# Shaping a nanobody against a Pseudomonas antitoxin domain

The target is an antitoxin Xre/MbcA/ParS toxin-binding domain-containing protein from Pseudomonas: MHLCVEFRENKIDKQVLEAATSLFGGDKQKALNWLNSPARALGGVKPVDASTNDVLLLINRLEYGVLQ

The starting binder is a nanobody of 126 residues: QVQLVETGGGLVQPGGSLRLSCTASGFTSSISAMRWVRQAPGKGLEWLSGIRVYSGTTTYADSVKGRFTISRDNAKNTLYLQMNSLQPDDTAVYFCAATTVSFGSDGLYLVREVYWGQGTQVTVSS

A model of the two together, with the target as the first chain:
């Protein structure tokens, strides 16, 4: 059992954490909650377990929609 | 209560410049990102530029890169588009849009909403 949540947070890609924090308007706690929750857009995978590129593309789609 | 109001459109000669503004009001959720989109007569919507509100990160469509600059004044909750070197093909209605992202009442699902302004006309003609 791991009791140090801070160590798991420090293993999140900084680029993903910054983009997710921005997605939630600067609310890091909401970002961390979303990053650790299964996402339908990722086939039920948590964003923390998905590739950085897949998560950044998802965030961009959530912010701007599908760019043409 | 939620409003996006665009201003600054008008008639300008080829080669001229305009600065569009979009003031956001009445939002109860944090705005995640804002963008500019235009619609030329008889055409579909064209995405131009976006800004992430918290980080300030900007993105541009190739068609306007180098000529248009998006910016935001956080204190005034106002989005800007500086448009330089305008040509007749830039004639369109310019819309501001904002995306909010939050969780539902129980925190069980993501709620994403997009809000649009009424648009402001830009006409580039001799």
């Amino acid at each position: 059992m791991h009791l140090c949540v801070e160590f798991r947070e420090n293993k999140i890609d900084k680029q993903v954490l910054e983009a997710a924090t921005s997605l939630f308007g600067g609310d890091k706690q909401k970002a961390l909650n979303w990053l650790n929750s299964p996402a339908r857009a990722l086939g039920g995978v948590k964003p923390v377990d998905a590739s950085t590129n897949d998560v950044l593309l998802l965030i961009n789609r959530l912010e701007y929609g599908v760019l043409q | 209560q939620v409003q996006l109001v665009e201003t600054g459109g008008g008639l300008v000669q080829p080669g001229g410049s305009l600065r569009l503004s979009c003031t956001a009001s009445g939002f109860t959720s944090s705005i995640s990102a804002m963008r500019w989109v235009r619609q030329a007569p008889g055409k579909g919507l064209e995405w131009l530029s976006g800004i992430r509100v918290y980080s300030g990160t900007t993105t541009y469509a190739d068609s306007v890169k180098g000529r248009f600059t998006i910016s935001r004044d956080n204190a005034k909750n106002t989005l800007y588009l500086q448009m330089n070197s305008l040509q007749p093909d830039d004639t369109a209605v310019y819309f501001c849009a904002a995306t909010t992202v939050s969780f539902g009442s129980d925190g069980l699902y993501l709620v994403r909403e997009v809000y649009w302004g009424q648009g402001t006309q830009v006409t580039v003609s001799s």

Residues are numbered sequentially along each chain, without an antibody scheme. The site on the target combines hydrophobic helix residues (Leu23, Phe24, Trp34 and Leu62), a loop at Gly25 and Gly26, and a helix end bearing Glu63 and Tyr64. The nanobody meets it with all three binding loops, CDR1, CDR2 and CDR3.

All structures and outcomes here are computed predictions, so real binding may differ. Each step mutates the parent sequence, meaning the best binder up to that point.

## Step 1: Serine 32 to tyrosine, isoleucine 51 to tryptophan

Ser32 in CDR1 hydrogen-bonds to the backbone of target Leu23, and the backbone of Ile51 in CDR2 bonds to target Tyr64. Which way does binding move when both become aromatic?

Predicted binding goes down, and the parent sequence stays. The variant has no reliable placement on the target. Crowding is plausible, but either mutation could be responsible.

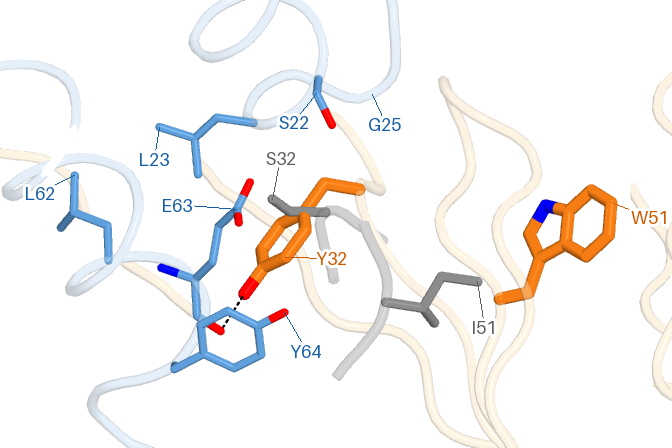
Serine 32 to tyrosine and isoleucine 51 to tryptophan near target Leu23 and Tyr64, with old side chains gray, new ones orange and target residues blue. Each close-up shows one of several predicted models, with close polar atoms joined by dashes; the description keeps to bonds found in a majority of the models.

## Step 2: Arginine 35 to glutamate

Arg35 in CDR1 hydrogen-bonds to the target's Glu63 backbone and rests against its Tyr64. Is reversing the charge an improvement or a regression?

The prediction is a regression. Glu35 bonds to the target's Gly65 backbone and touches its Val66. Some contacts form elsewhere, but binder Ile51 loses its bond to target Tyr64, and binder Thr99 leaves target Glu63. Repulsion from Glu63 may shift the fit.

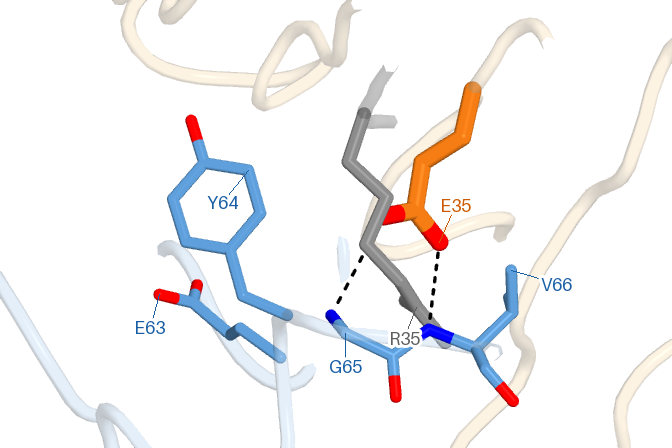
Arginine 35 to glutamate beside target Glu63, Tyr64, Gly65 and Val66.

## Step 3: Arginine 52 to aspartate

Arg52 in CDR2 forms a salt bridge with target Glu63, while its backbone bonds to target Tyr64. Does aspartate help, hurt or make no difference?

It hurts predicted binding badly, leaving no trustworthy arrangement of the complex. The likely cause is that a short acid repels the glutamate that arginine attracts.

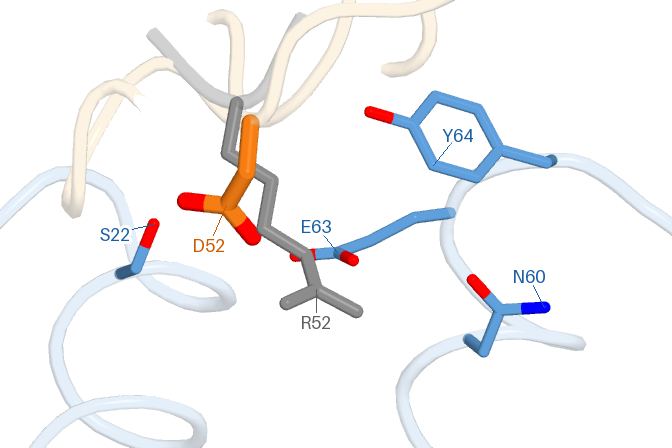
Arginine 52 to aspartate, overlaid on the parent's pose, near target Glu63 and Tyr64.

## Step 4: Tyrosine 54 to threonine

Tyr54 in CDR2 lies across target Ser22, Gly25 and Gly26. What does threonine do to recognition of the target?

Modelled recognition suffers greatly, and the binder's position becomes uncertain. Glycines leave backbone exposed for a flat ring to cover, and threonine is probably too small to do so.

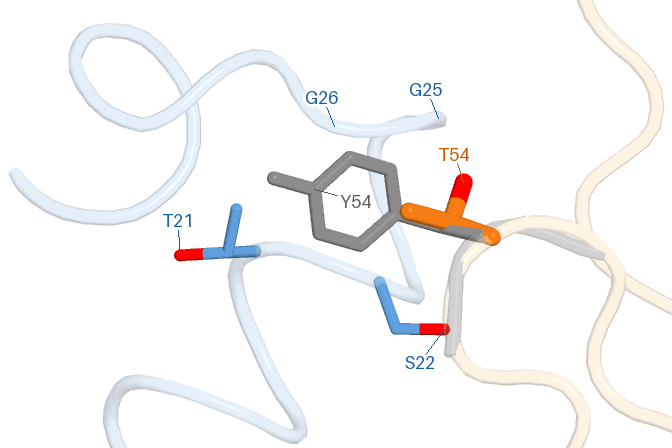
Tyrosine 54 to threonine beside target Ser22, Gly25 and Gly26.

## Step 5: Tyrosine 54 to asparagine

The same Tyr54, resting on the target's glycine loop, now gives way to a planar amide. Is binding tighter or looser?

It is predicted to be much looser, again without a dependable pose. Hydrogen-bonding ability apparently cannot replace the ring's broad surface.

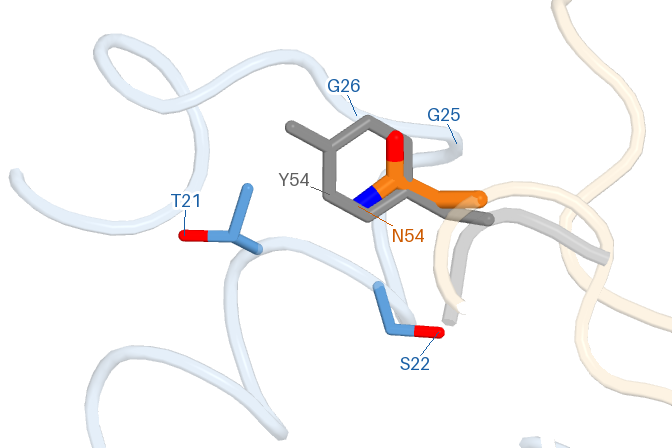
Tyrosine 54 to asparagine beside target Ser22, Gly25 and Gly26.

## Step 6: Serine 30 to glycine, leucine 110 to arginine

Ser30 in CDR1 only grazes target Gly25, whereas Leu110 in CDR3 nestles against target Phe24, Trp34 and Leu62. Does this pair move binding up or down?

Computed binding falls steeply, and no clear docking emerges. A charge in the hydrophobic patch is a reasonable suspect, though this step cannot separate the mutations.

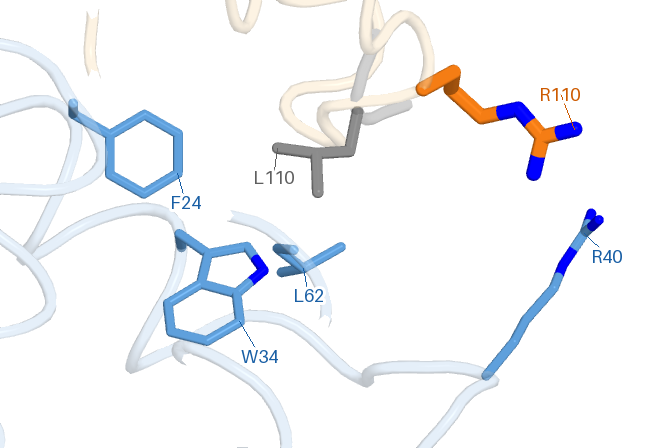
Leucine 110 to arginine among target Phe24, Trp34, Arg40 and Leu62.

## Step 7: Serine 55 to glycine

Ser55 in CDR2 makes only faint contact with target Ser22. Is removing its side chain a gain or a setback?

It is a predicted setback. Gly55 has no lasting contact, although the backbone of binder Tyr54 gains a bond to target Ser22. The contacts do not explain the decline; extra loop flexibility might.

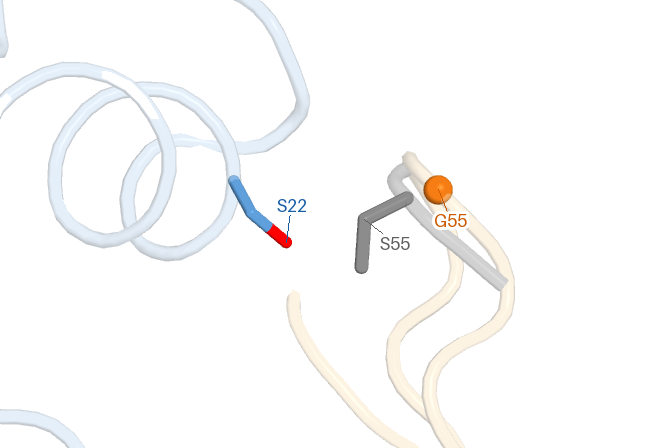
Serine 55 to glycine next to target Ser22.

## Step 8: Alanine 33 to serine

Ala33 in CDR1 sits against target Glu63 and Tyr64. Is an added hydroxyl helpful, harmful or neutral?

It harms predicted binding. Ser33 hardly reaches Glu63, and binder Arg35 and Ile51 lose their hold on that helix end. Binder Asp106 and Leu108 pick up target Arg40, evidently without compensating. A polar group may be unwelcome in this close packing.

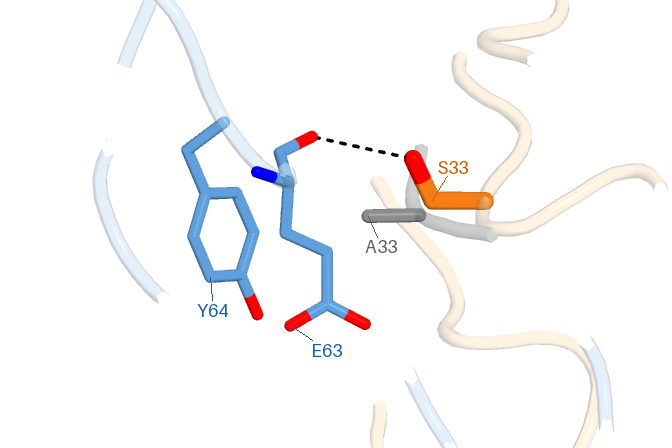
Alanine 33 to serine beside target Glu63 and Tyr64.

## Step 9: Leucine 110 to histidine

Leu110 touches the target's hydrophobic Phe24, Trp34 and Leu62. How does recognition fare with histidine there?

Recognition is expected to suffer severely, and the complex cannot be modelled with confidence. The polar, rigid ring probably matches this greasy surface less well than leucine.

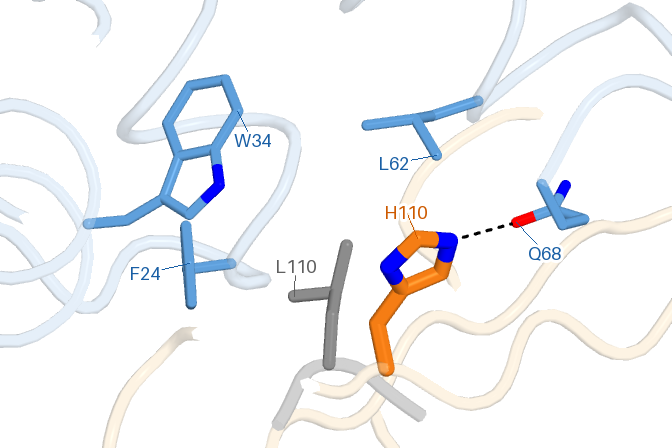
Leucine 110 to histidine among target Phe24, Trp34 and Leu62.

## Step 10: Valine 101 to histidine

Val101 in CDR3 presses against target Leu23 and Phe24. Does histidine tighten or loosen binding?

It loosens predicted binding greatly, with no settled placement. Both its size and its polarity may count against it between these nonpolar neighbours.

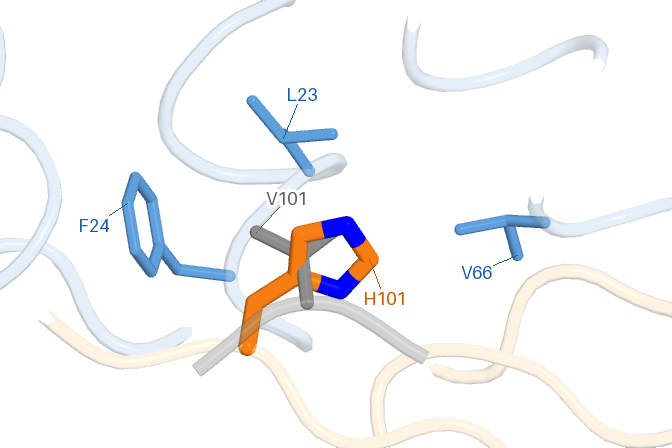
Valine 101 to histidine near target Leu23, Phe24 and Val66.

## Step 11: Tyrosine 54 to serine, arginine 112 to tyrosine

Tyr54 covers the target's glycine loop, and Arg112 in CDR3 touches target Leu62 and bonds to its backbone. In which direction do these mutations take binding?

Modelled binding drops sharply, and the new contacts are uncertain. Losing the ring at 54 could suffice, given steps 4 and 5, so the effect at 112 remains unknown.

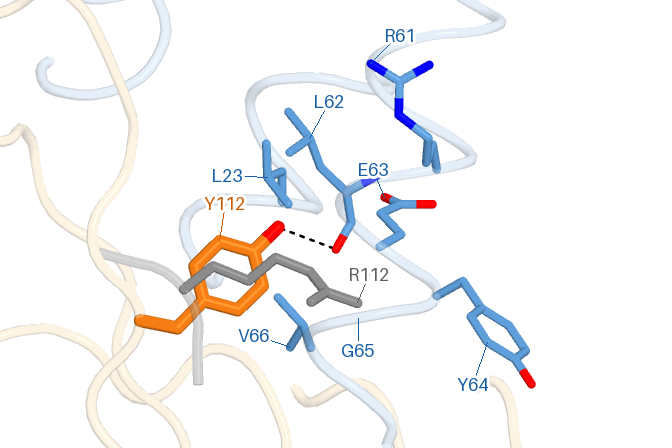
Arginine 112 to tyrosine near target Leu62, Glu63 and Tyr64.

## Step 12: Leucine 110 to arginine

Leu110, against target Phe24, Trp34 and Leu62, now becomes arginine with binder Ser30 intact. Is this better or worse than the parent sequence?

It is predicted to be far worse, with no convincing pose. This mutation alone is enough for a loss like that in step 6, probably because burying a charge is costly.

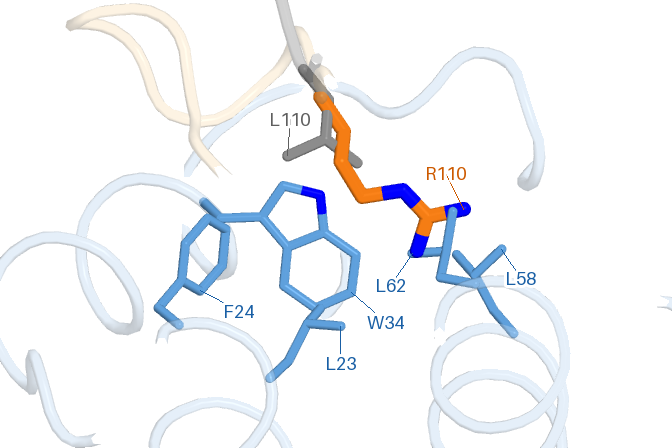
Leucine 110 to arginine, overlaid on the parent's pose, among target Phe24, Trp34 and Leu62.

## Step 13: Serine 30 to arginine

Ser30 just brushes target Gly25. Does a long, positive side chain help, hurt or change nothing?

It helps predicted binding, and the variant becomes the parent sequence. Arg30 lies against Gly25 and hydrogen-bonds to its backbone. Its length seems to close a gap that serine cannot span.

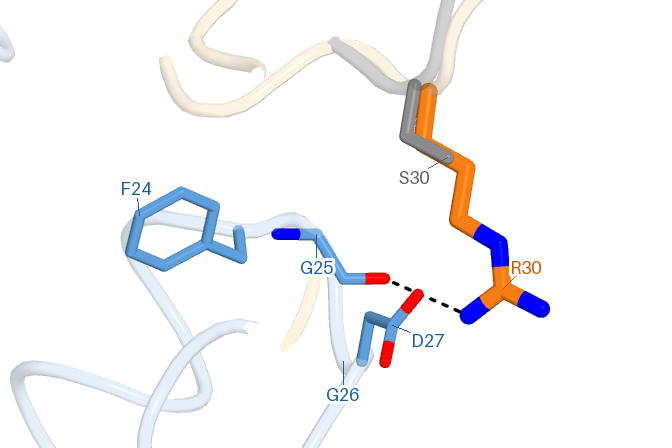
Serine 30 to arginine beside target Gly25, Gly26 and Asp27.

## Step 14: Leucine 108 to tyrosine, tyrosine 109 to aspartate

Neither Leu108 nor Tyr109 in CDR3 touches the target consistently. What happens to recognition when both change?

Predicted recognition improves, and both mutations join the parent sequence. Tyr108 meets target Ser37 and Pro38, while Asp109 forms a salt bridge with target Arg40. Binder Arg30 gains a bond to the target's Gly26 backbone, and binder Arg35 loses one to its Tyr64 backbone. The wider interface probably explains the gain, which belongs to the pair.

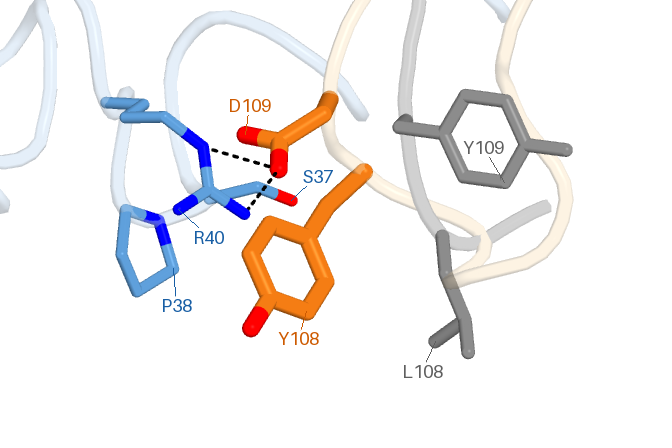
Leucine 108 to tyrosine and tyrosine 109 to aspartate near target Ser37, Pro38 and Arg40.

## Step 15: Serine 32 to tyrosine

Ser32 touches target Leu23 and bonds to its backbone. With binder Ile51 unchanged this time, does tyrosine send binding up or down?

Computed binding goes far down, and no reliable pose remains. The ring probably cannot fit where serine's short side chain reaches the target backbone.

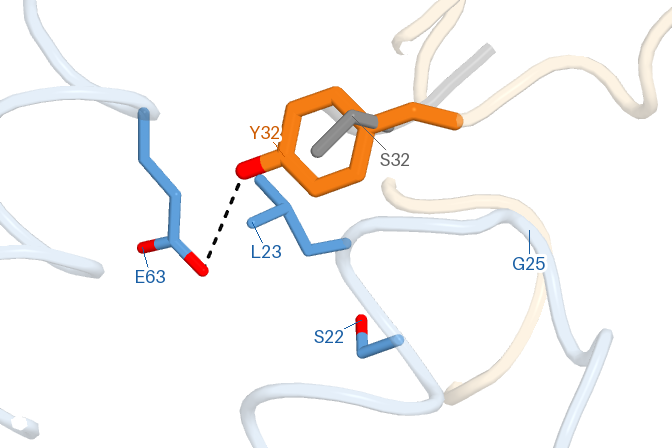
Serine 32 to tyrosine near target Ser22, Leu23 and Glu63.

## Step 16: Aspartate 109 to phenylalanine

Asp109 pairs with the positive charge of target Arg40. Is phenylalanine an advance or a regression?

It is a modelled regression. Phe109 finds no steady partner, and binder Tyr108 loses target Ser37 and Pro38. This suggests that the salt bridge also holds the neighbouring ring in place.

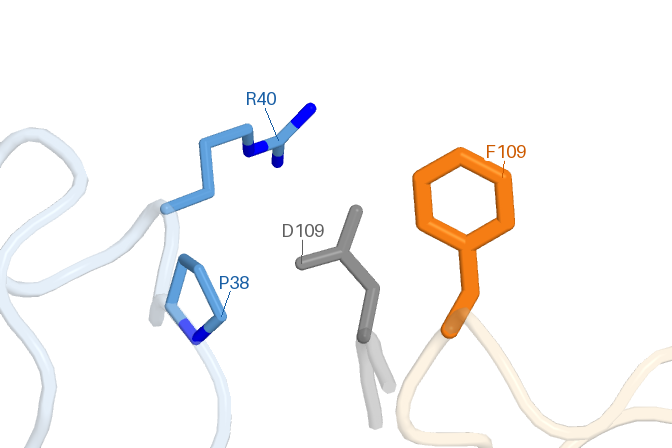
Aspartate 109 to phenylalanine near target Pro38 and Arg40.

## Step 17: Methionine 34 to proline, tyrosine 54 to glycine

Met34 in CDR1 scarcely meets target Tyr64, while Tyr54 covers target Thr21, Ser22, Gly25 and Gly26. Do these mutations help or hurt?

They hurt predicted binding greatly. Neither new residue keeps a target contact. Binder Arg52 and Val53 engage target Ser22, but binder Arg30 and Ile51 lose hydrogen bonds. Ring loss fits the earlier results, though proline may also distort the backbone.

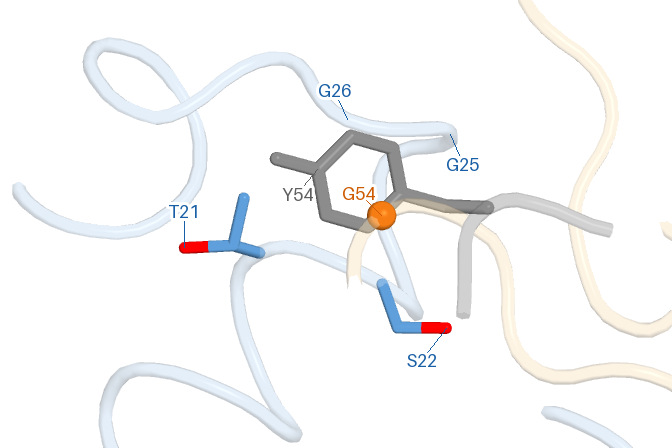
Tyrosine 54 to glycine beside target Thr21, Ser22, Gly25 and Gly26.

## Step 18: Alanine 33 to valine

Ala33 still rests against target Glu63 and Tyr64. Is binding tighter or looser with valine?

It is predicted to be tighter, so Val33 enters the parent sequence. It keeps the same partners, and binder Arg112 gains a bond to the Glu63 backbone, although binder Arg30, Ser32 and Arg52 give up some contact. Given serine's result in step 8, fuller nonpolar packing is the likely benefit.

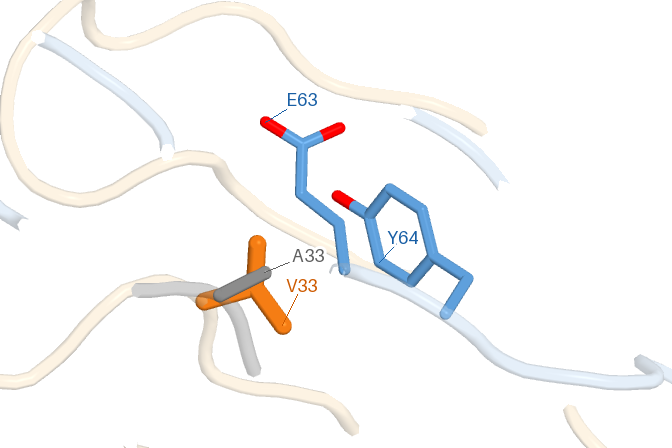
Alanine 33 to valine beside target Glu63 and Tyr64.

## Step 19: Arginine 30 to tyrosine, serine 55 to phenylalanine

Arg30 runs along target Gly25, Gly26 and Asp27, bonding to the Gly26 backbone, while Ser55 skims target Ser22. How do two aromatic replacements affect recognition?

Predicted recognition suffers, and the parent sequence stays. Tyr30 touches Gly25 and Asp27 without the hydrogen bond, and Phe55 meets target Glu18 and Ser22. The lost bond may outweigh the added packing, but neither mutation is tested alone.

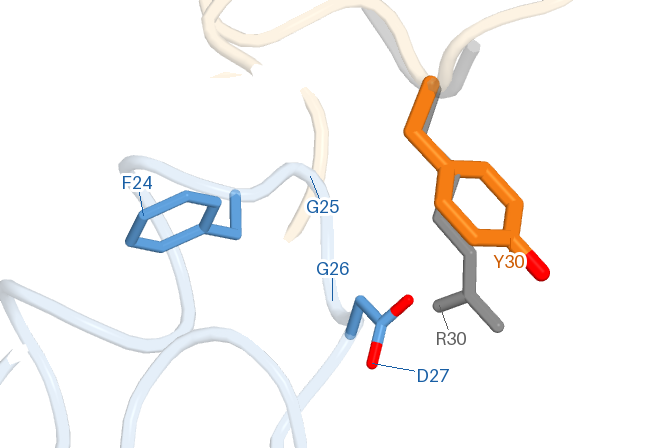
Arginine 30 to tyrosine beside target Gly25, Gly26 and Asp27.

## The resulting design and what the target wants

The best design comes from step 18 and is predicted to bind far better than the start, with a confidently modelled interface. It carries serine 30 to arginine, alanine 33 to valine, leucine 108 to tyrosine and tyrosine 109 to aspartate.

Its sequence is: QVQLVETGGGLVQPGGSLRLSCTASGFTSRISVMRWVRQAPGKGLEWLSGIRVYSGTTTYADSVKGRFTISRDNAKNTLYLQMNSLQPDDTAVYFCAATTVSFGSDGYDLVREVYWGQGTQVTVSS

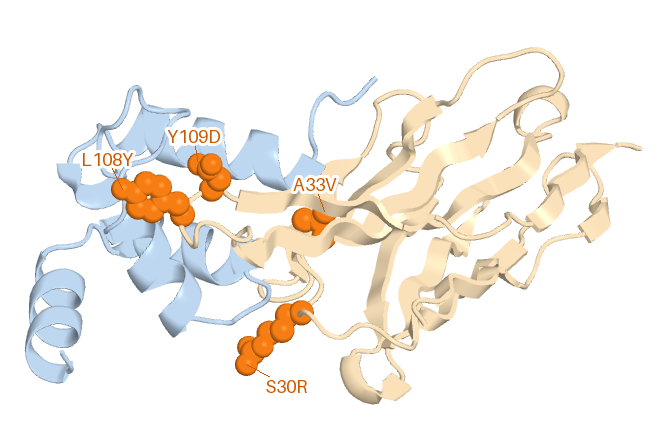
The final complex, with the target pale blue, the binder pale orange and side chains that differ from the start as orange spheres.

The predictions favor nonpolar CDR3 residues over the target's Leu23, Phe24 and Trp34: binder Val101 and Leu110, alongside the untested Phe103. At the target's glycine loop, they favor the binder's broad Tyr54 ring and long, hydrogen-bonding Arg30, with a small Ser32 reaching the backbone nearby and serine retained at 55.

Around target Glu63 and Tyr64, they favor a compact hydrophobic valine at binder position 33 and arginines at 35 and 52, supported by hydrogen bonds from binder Arg112 and the Ile51 backbone. At target Pro38 and Arg40, they favor binder Tyr108 together with an acid at 109.

The predictions argue against acids at binder positions 35 and 52, polar or charged side chains at 33, 101 and 110, a bulky ring at 32, and small replacements for Tyr54.